# Reading a binder interface on a ParB/Sulfiredoxin domain-containing protein, swap by swap

The target is a ParB/Sulfiredoxin domain-containing protein from Halococcus.

Target: MLFNDRIKDDETVESISREEMLRHWLEKEVHENDGDDLAVDAIEDEDRLLDELIDRKPIAESIFADSDLRWHHLDLQEDELEALHTIKGESGEDWRAITEENTIASIADHIHEADDLAELDTPKDLEQVVDFASKFPDDIEMEELIAVEETDEDAYLADGNHRAVAIALHRRDGGDYPEQEAYVGASADQLGS

Starting binder: PPFRFDERRYGDGIRAAERAFRRYLRERGIYYDSDDYRSAYYRRKFEEFLREQGLERYLSEVR

Backbone model:
């Protein structure tokens, strides 16, 4: 598991409650959506926090249905970011259209080595990714990424995929790896400990 | 079987249609992140859903 040993061994990793994670994610969604006036701090019921989050990010139902996820706030290491898989959309039309491996590293490699981005045949906005990579870190908000690692599943980015690819591309162009914070939901290591 | 929008279940209007579309996606394991939701790609997929469900009256309201 990508995060298991890191979470166990690194004292800088902060555990956060399920409620805290729901609040952070929902606040992020409200902040990013102009015209959304939900008063998140007025919601005391965790189930209501989840319902509001699902309305905005349906993947949250899948993520929070598994009640054994434990949430953490950490500085994401470069090798961790590179090993994350992308969020899965429609087959043949998501990041896997670039490469079946669909790690942040493999996608960034393909973008970096492409002679023409149009050859990658994806509906993803690769010009935006290249633009972010060239401007990083100037005037770019460093919002926390959201990663999930369920038991026996690949660790993936539930949010922040374009930024993660841009960071990896920035590194390939000779830029420095930034301090990138993340929230990580990881299943308890039931057997690997 | 194919997804069928039902106004009695979801209500009426473009917001209800979009909630139904997001449920349609979830049931198929199709997930988008925040940048996807703001993309022209997402808009096109939602418009396709509206046409498939006979909800063309909402097309002019799509962001």
């Amino acid at each position: 598991m990508l995060f298991n040993d890191r979470i166990k061994d690194d004292e800088t990793v902060e555990s956060i409650s399920r409620e805290e994670m729901l609040r952070h994610w929902l606040e992020k969604e409200v902040h990013e959506n102009d015209g959304d006036d939900l008063a998140v701090d007025a919601i005391e019921d965790e189930d209501r926090l989840l319902d509001e989050l699902i309305d905005r990010k349906p993947i949250a139902e899948s993520i929070f249905a598994d009640s054994d996820l434990r949430w953490h706030h950490l500085d994401l290491q470069e090798d961790e970011l590179e090993a994350l898989h992308t969020i899965k959309g429609e087959s043949g039309e998501d990041w896997r259209a670039i490469t079946e491996e669909n790690t942040i590293a493999s996608i960034a490699d393909h973008i970096h080595e492409a002679d023409d981005l149009a050859e990658l045949d994806t509906p993803k906005d690769l010009e935006q990714v290249v633009d972010f990579a060239s401007k990083f870190p100037d005037d770019i908000e460093m919002e926390e990424l959201i990663a999930v690692e369920e038991t026996d599943e690949d660790a993936y980015l539930a949010d922040g995929n374009h930024r993660a690819v841009a960071i990896a591309l920035h590194r390939r162009d000779g830029g420095d790896y930034p301090e990138q914070e993340a929230y990580v939901g990881a299943s308890a290591d039931q057997l690997g400990s | 079987p194919p997804f069928r929008f039902d106004e009695r279940r979801y209500g009426d209007g473009i917001r209800a249609a979009e909630r139904a579309f997001r449920r349609y996606l979830r049931e198929r394991g199709i997930y988008y992140d925040s940048d996807d939701y703001r993309s022209a790609y997402y808009r096109r997929k939602f418009e396709e859903f509206l046409r498939e469900q006979g909800l063309e009256r909402y097309l002019s309201e799509v962001r």

Nobody has measured binding here: the structures and the effects of every swap alike come from a structure prediction model.

## 1. p.Arg22Val/p.Asp35Thr

p.Arg22Val/p.Asp35Thr in the binder is expected to lower affinity for the target, by a large margin, relative to the starting binder, our first working design. Arg22, in helix 1, hydrogen-bonds to the backbone of the target's Asp55 and Arg56 and lies against Pro58. Asp35, in helix 2, rests on the target's His162. With both replaced, the model no longer settles on a binding position. Valine cannot make arginine's side-chain hydrogen bonds, which may contribute, but the two swaps are not separated. The working design stays.

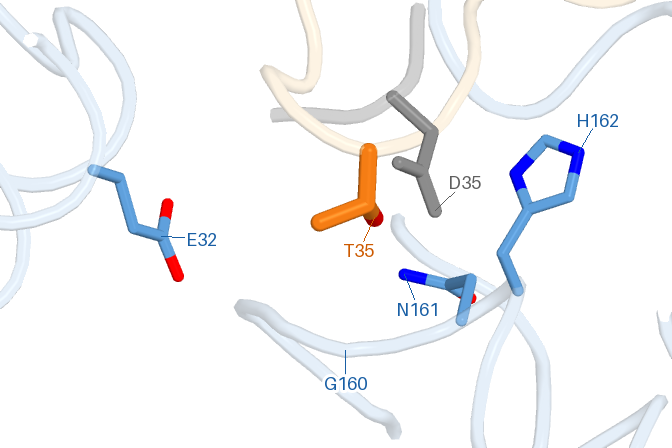
p.Asp35Thr near the target's Glu32, Gly160, Asn161 and His162, with the old side chain gray, the new one orange and the target's residues blue. In every panel, a dashed line is a polar contact in that particular model; the description keeps to bonds found in a majority of the models.

## 2. p.Tyr31Ala/p.Asp36Asn

With p.Tyr31Ala/p.Asp36Asn in place, the binder is predicted to bind the target much worse than the working design. Tyr31, in a loop, packs against the target's Pro58, Ile59 and Ile87, and its backbone pairs with that of Lys88. Asp36, in helix 2, forms a salt bridge with the target's Lys124. Alanine offers far less surface and asparagine has no charge, so both contacts probably suffer. No reliable placement emerges, and the pair is dropped.

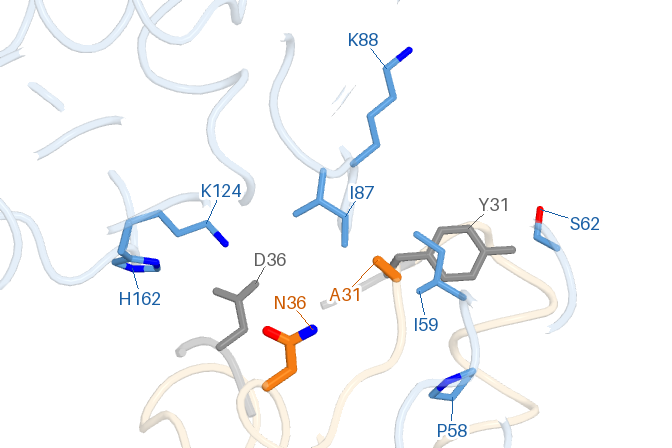
p.Tyr31Ala and p.Asp36Asn laid onto the earlier pose, with the target's Pro58, Ile59, Ser62, Ile87, Lys88, Lys124 and His162.

## 3. p.Arg22Ile/p.Arg26Glu/p.Lys45Ser

In the p.Arg22Ile/p.Arg26Glu/p.Lys45Ser variant, the binder's predicted hold on the target is far weaker than in the working design. Arg22 has the backbone hydrogen bonds described above. One helix turn along, Arg26 packs on the target's Pro58 and Glu61 and pairs with Glu61's charge; Lys45, in helix 3, pairs with Glu90 and Glu93. The swaps remove three positive charges and add a negative one facing acidic residues, a likely source of trouble. The model cannot place the variant, and the working design is kept.

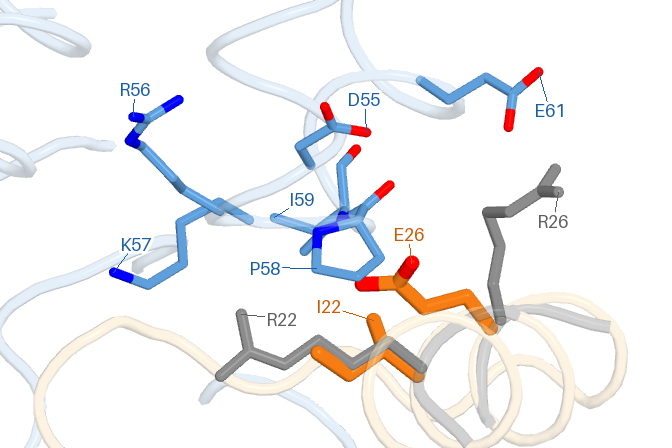
p.Arg22Ile and p.Arg26Glu laid onto the earlier pose, beside the target's Asp55, Arg56, Lys57, Pro58, Ile59 and Glu61.

## 4. p.Pro2Leu/p.Ser34Asp/p.Lys45Arg

p.Pro2Leu/p.Ser34Asp/p.Lys45Arg in the binder is expected to lower affinity for the target greatly compared with the working design. Pro2 sits in a loop with no lasting contact. Ser34, at the start of helix 2, hydrogen-bonds to the target's Glu32, Lys57 and Asp159. Lys45 pairs with Glu90 and Glu93, and arginine would keep that positive charge. Aspartate at 34 puts a negative charge beside Glu32 and Asp159, so repulsion is a plausible cause. The predicted complex is lost, and nothing carries forward.

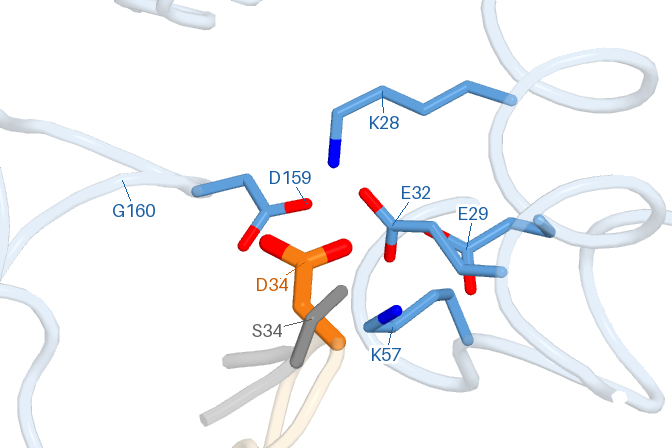
p.Ser34Asp laid onto the earlier pose, with the target's Lys28, Glu29, Glu32, Lys57, Asp159 and Gly160.

## 5. p.Arg26Val/p.Asp33Asn

With p.Arg26Val/p.Asp33Asn in place, the binder is predicted to bind the target much worse than the working design. Arg26 has its salt bridge to the target's Glu61. Asp33, in the loop before helix 2, hydrogen-bonds to Asn161, both side chain and backbone, although it also sits near the like-charged Asp159. Valine cannot replace arginine's charge, which may matter here; asparagine's share is unclear. The model finds no dependable pose, so the working design is unchanged.

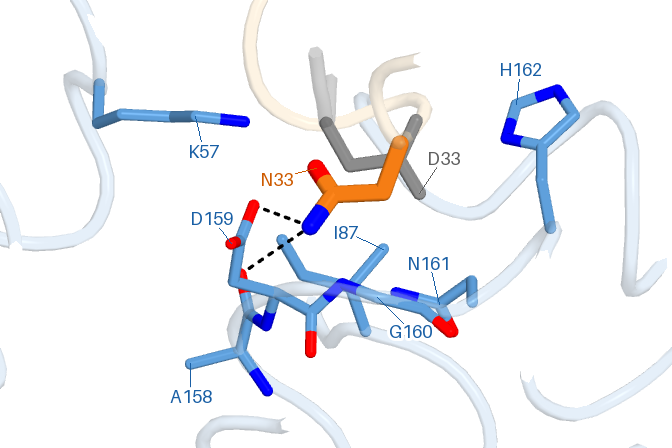
p.Asp33Asn near the target's Lys57, Ile87, Ala158, Asp159, Gly160, Asn161 and His162.

## 6. p.Arg26Tyr/p.Tyr32His

In the p.Arg26Tyr/p.Tyr32His variant, the binder's predicted hold on the target is stronger than in the working design. Tyr26 gives up the salt bridge to Glu61 and packs on the target's Pro58 and Ile59, where an aromatic ring plausibly suits the nonpolar surface. Residue 32, in the loop, makes only slight contact before and after. Elsewhere, the binder's Arg23 picks up Glu61, while Ile30 loses its packing on Gly89 and Glu90. Both swaps carry forward, with their credit shared.

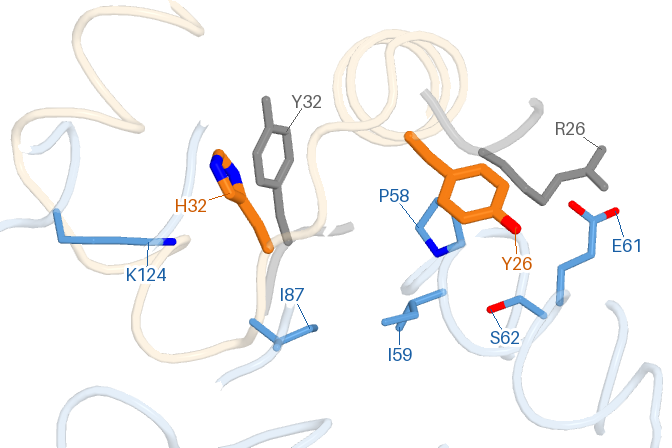
p.Arg26Tyr and p.Tyr32His beside the target's Pro58, Ile59, Glu61, Ser62, Ile87 and Lys124.

## 7. p.Arg15Val/p.Arg19Tyr

p.Arg15Val/p.Arg19Tyr in the binder is expected to lower affinity for the target sharply relative to the working design. Both residues lie in helix 1. Arg15 packs on the target's Gly35 and hydrogen-bonds to its backbone, while Arg19 packs on Asp55. Valine cannot make that side-chain hydrogen bond, and neither replacement keeps a positive charge near this acidic stretch, which may explain the loss. With no trustworthy placement, both swaps are set aside.

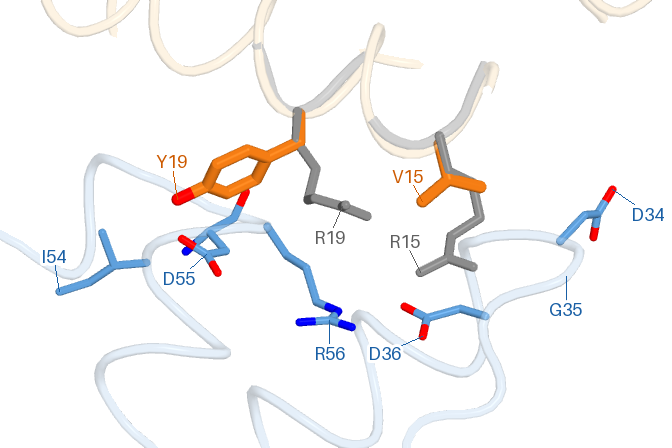
p.Arg15Val and p.Arg19Tyr laid onto the earlier pose, with the target's Asp34, Gly35, Asp36, Ile54, Asp55 and Arg56.

## 8. p.Arg22Ser/p.Ala40Val

With p.Arg22Ser/p.Ala40Val in place, the binder is predicted to bind the target much worse than the working design. Arg22 hydrogen-bonds to the backbone of the target's Arg56 and packs on Pro58; Ser22 only grazes Gln128. Ala40, in helix 3, lightly touches Asp125, whereas Val40 packs on Asp55. Those new neighbors reflect a different overall pose. Serine is probably too short to replace arginine's reach, but the swaps are not tested apart. The working design stands.

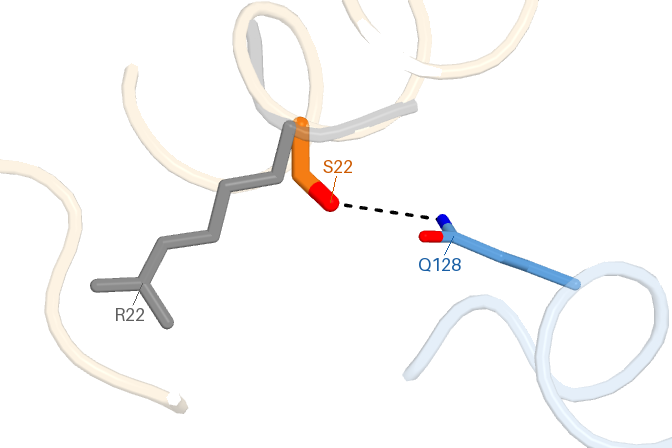
p.Arg22Ser near the target's Gln128, with the old binder laid onto the new pose.

## 9. p.Leu25Met/p.Gly29Arg

In the p.Leu25Met/p.Gly29Arg variant, the binder's predicted hold on the target is stronger than in the working design. Residue 25, in helix 1, has no steady contact either way. Gly29, in the following loop, meets the target's Glu90 and Ser91 through its backbone; Arg29 keeps the Glu90 backbone link and adds packing on Gly89 and Glu90. A long, positive side chain plausibly suits acidic Glu90. Nearby, Tyr37 gains hydrogen bonds to Glu29 and Lys57 as Ser34 loses its own to those residues. Both swaps join the working design.

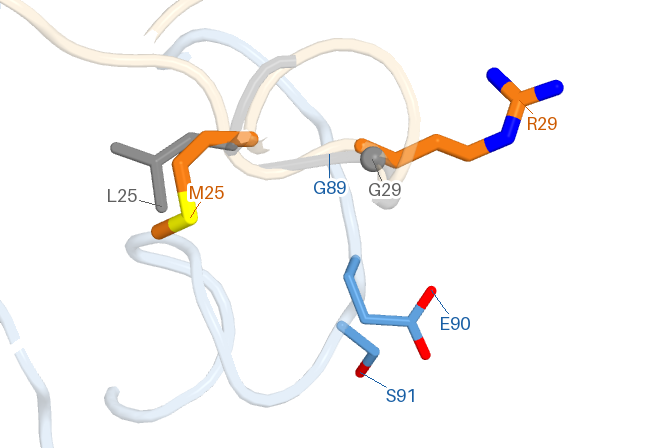
p.Leu25Met and p.Gly29Arg beside the target's Gly89, Glu90 and Ser91.

## 10. p.Tyr10Phe/p.Tyr26Arg/p.Tyr37Asp

p.Tyr10Phe/p.Tyr26Arg/p.Tyr37Asp in the binder is expected to raise affinity for the target over the working design. Residue 10, in a loop, makes no steady contact. Tyr26 packs on the target's Pro58 and Ile59; in a shifted pose, the restored Arg26 instead forms salt bridges with Asp51 and Asp55. Asp37, in helix 2, trades tyrosine's hydrogen bonds for a salt bridge with Lys57, despite sitting near Glu29. The new opposite-charge pairs may help, though no swap is isolated. All three carry forward.

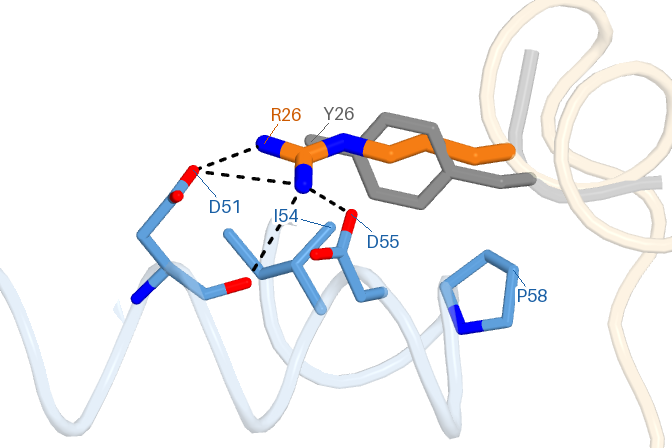
p.Tyr26Arg with the target's Asp51, Ile54, Asp55 and Pro58, the old binder laid onto the new pose.

## 11. p.Ile30Leu/p.Asp35Glu

With p.Ile30Leu/p.Asp35Glu in place, the binder is predicted to bind the target much worse than the working design. Ile30, in a loop, packs on the target's Glu90. Asp35 now does far more than at the start: it pairs with Arg163 and hydrogen-bonds to the backbone of Asn161, His162 and Arg163. Glutamate keeps the charge but is longer, so it may not fit this close network. The model gives no firm pose, and the pair is dropped.

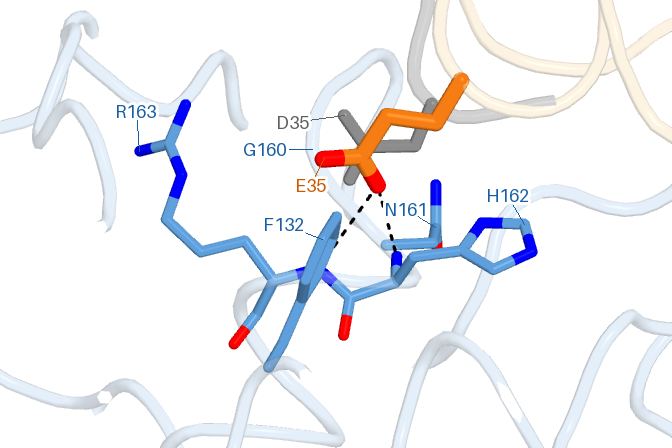
p.Asp35Glu near the target's Phe132, Gly160, Asn161, His162 and Arg163.

## 12. p.Asp33Lys/p.Arg38Gln/p.Lys45Arg

In the p.Asp33Lys/p.Arg38Gln/p.Lys45Arg variant, the binder's predicted hold on the target is far weaker than in the working design. Asp33 hydrogen-bonds to Asn161 and to the backbone of Gly160 and Asn161. Arg38, in helix 2, pairs with the target's Glu32 and Glu143; Lys45 pairs with Glu90 and Asp94. Neutral glutamine cannot form Arg38's salt bridges, one likely weakness among three changes. No convincing placement remains, and the working design holds.

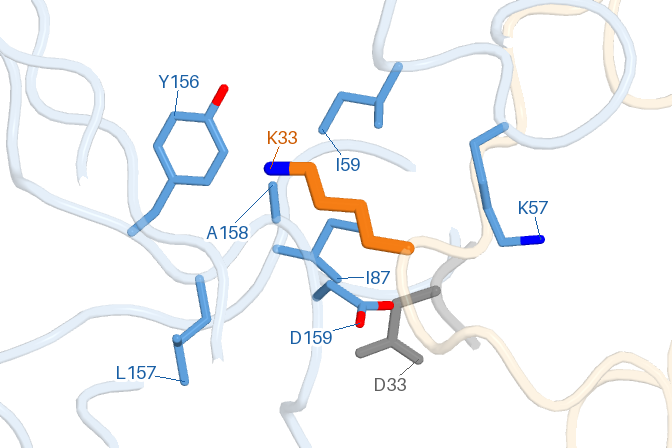
p.Asp33Lys laid onto the earlier pose, with the target's Lys57, Ile59, Ile87, Tyr156, Leu157, Ala158 and Asp159.

## 13. p.Asp33Glu/p.Asp35Thr/p.Arg44Phe

p.Asp33Glu/p.Asp35Thr/p.Arg44Phe in the binder is expected to lower affinity for the target heavily against the working design. Asp33 and Asp35 both bond to the stretch around the target's Asn161. Arg44, in helix 3, packs on Pro123 and hydrogen-bonds to its backbone. Threonine lacks the charge that pairs with Arg163, and phenylalanine cannot supply a side-chain hydrogen bond; either loss could contribute. The predicted interface does not hold together, and nothing is kept.

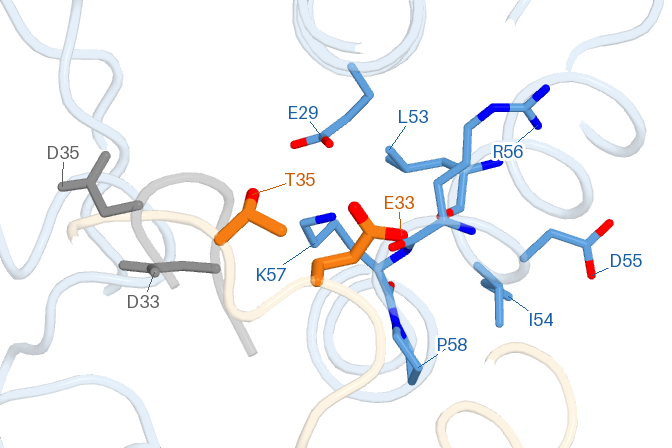
p.Asp33Glu and p.Asp35Thr laid onto the earlier pose, with the target's Glu29, Leu53, Ile54, Asp55, Arg56, Lys57 and Pro58.

## 14. p.Ile30Tyr/p.Ala40Asp

With p.Ile30Tyr/p.Ala40Asp in place, the binder is predicted to bind the target much worse than the working design. Tyr30 still packs on the target's Glu90, as Ile30 does. Ala40 packs on Asp125 and bonds to it through its backbone, but Asp40 scarcely meets it. Placing one aspartate beside another probably disfavors this contact. Arg26 also leaves Asp51 and Asp55 for Glu61. The working design remains.

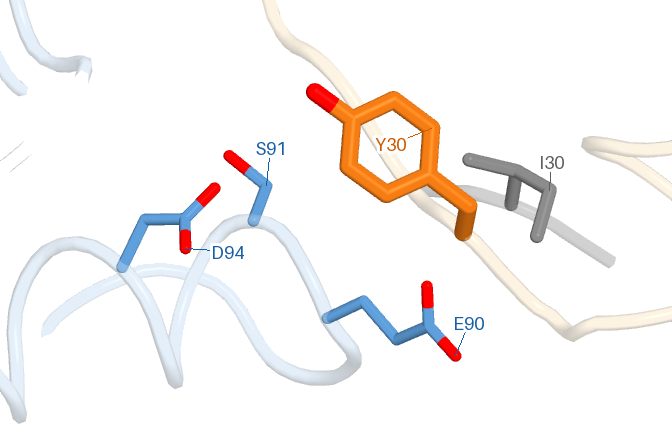
p.Ile30Tyr beside the target's Glu90, Ser91 and Asp94.

## 15. p.Ser39Lys/p.Arg44Met

In the p.Ser39Lys/p.Arg44Met variant, the binder's predicted hold on the target is far weaker than in the working design. Ser39, in a loop, packs on the target's Asp125; Lys39 instead hydrogen-bonds to the backbone of Glu32. Arg44 loses its hydrogen bond to Pro123's backbone, and Met44 makes only faint contact there. Methionine cannot form that side-chain bond, a plausible part of the loss. Arg26 and Ile30 also lose contacts. Neither swap is adopted.

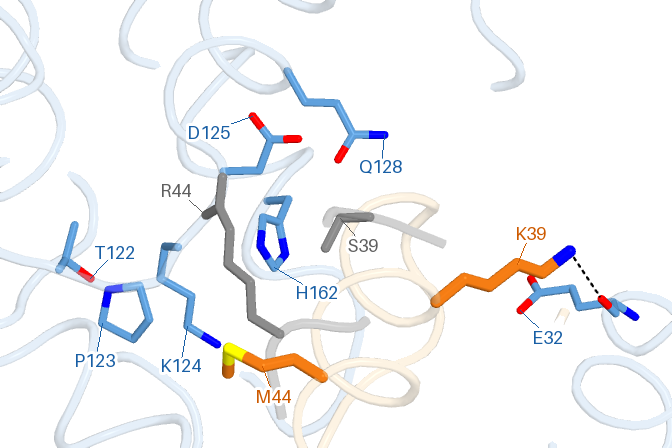
p.Ser39Lys and p.Arg44Met with the target's Glu32, Thr122, Pro123, Lys124, Asp125, Gln128 and His162.

## The final design

The overall best is the design reached at step 10, predicted to bind far better than the start. It differs by p.Tyr10Phe, p.Leu25Met, p.Gly29Arg, p.Tyr32His and p.Tyr37Asp; residue 26 is arginine again.

Final binder: PPFRFDERRFGDGIRAAERAFRRYMRERRIYHDSDDDRSAYYRRKFEEFLREQGLERYLSEVR

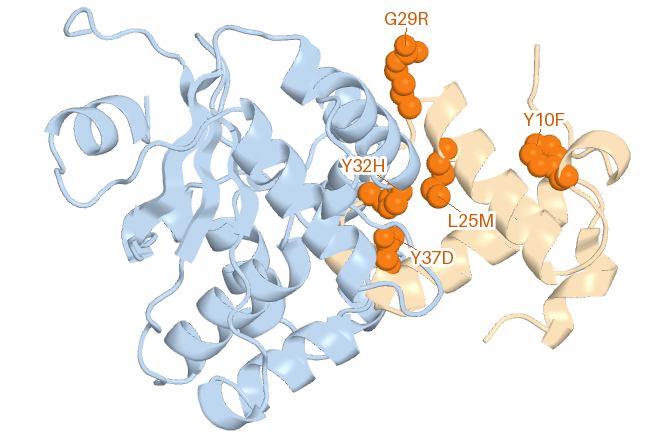
The whole final complex, target pale blue and binder pale orange, with side chains that differ from the start as orange spheres.

## What this target wants from a binder

The predictions favor a binder that matches the target's patches of charge. Positive side chains suit its acidic residues: Arg26 faces Asp51 and Asp55, Arg29 faces Glu61, Arg38 faces Glu32 and Glu143, and Lys45 faces Glu90 and Asp94. Negative ones suit its basic residues: Asp35 meets Arg163, Asp36 meets Lys124, and Asp37 meets Lys57.

Shape and context appear to matter too. Tyr31 covers Pro58 and Ile59, and the one variant that trims it to alanine does badly. Asp33 and Asp35 look exacting, since every replacement tried there, including the longer glutamate, falls in a losing combination. Position 26 is more forgiving: tyrosine and arginine both appear in improved designs, while glutamate and valine appear only in poor ones. At position 44, arginine is favored over phenylalanine or methionine, and at position 40, small alanine over valine or aspartate.

The predictions advise against adding negative charge beside Glu32, Asp125 or Asp159, or stripping away charges that already have partners. Because every step combines swaps, these are leanings for single positions, not proofs. Even a charge-preserving change such as p.Lys45Arg appears only in losing combinations, and its own effect remains unknown.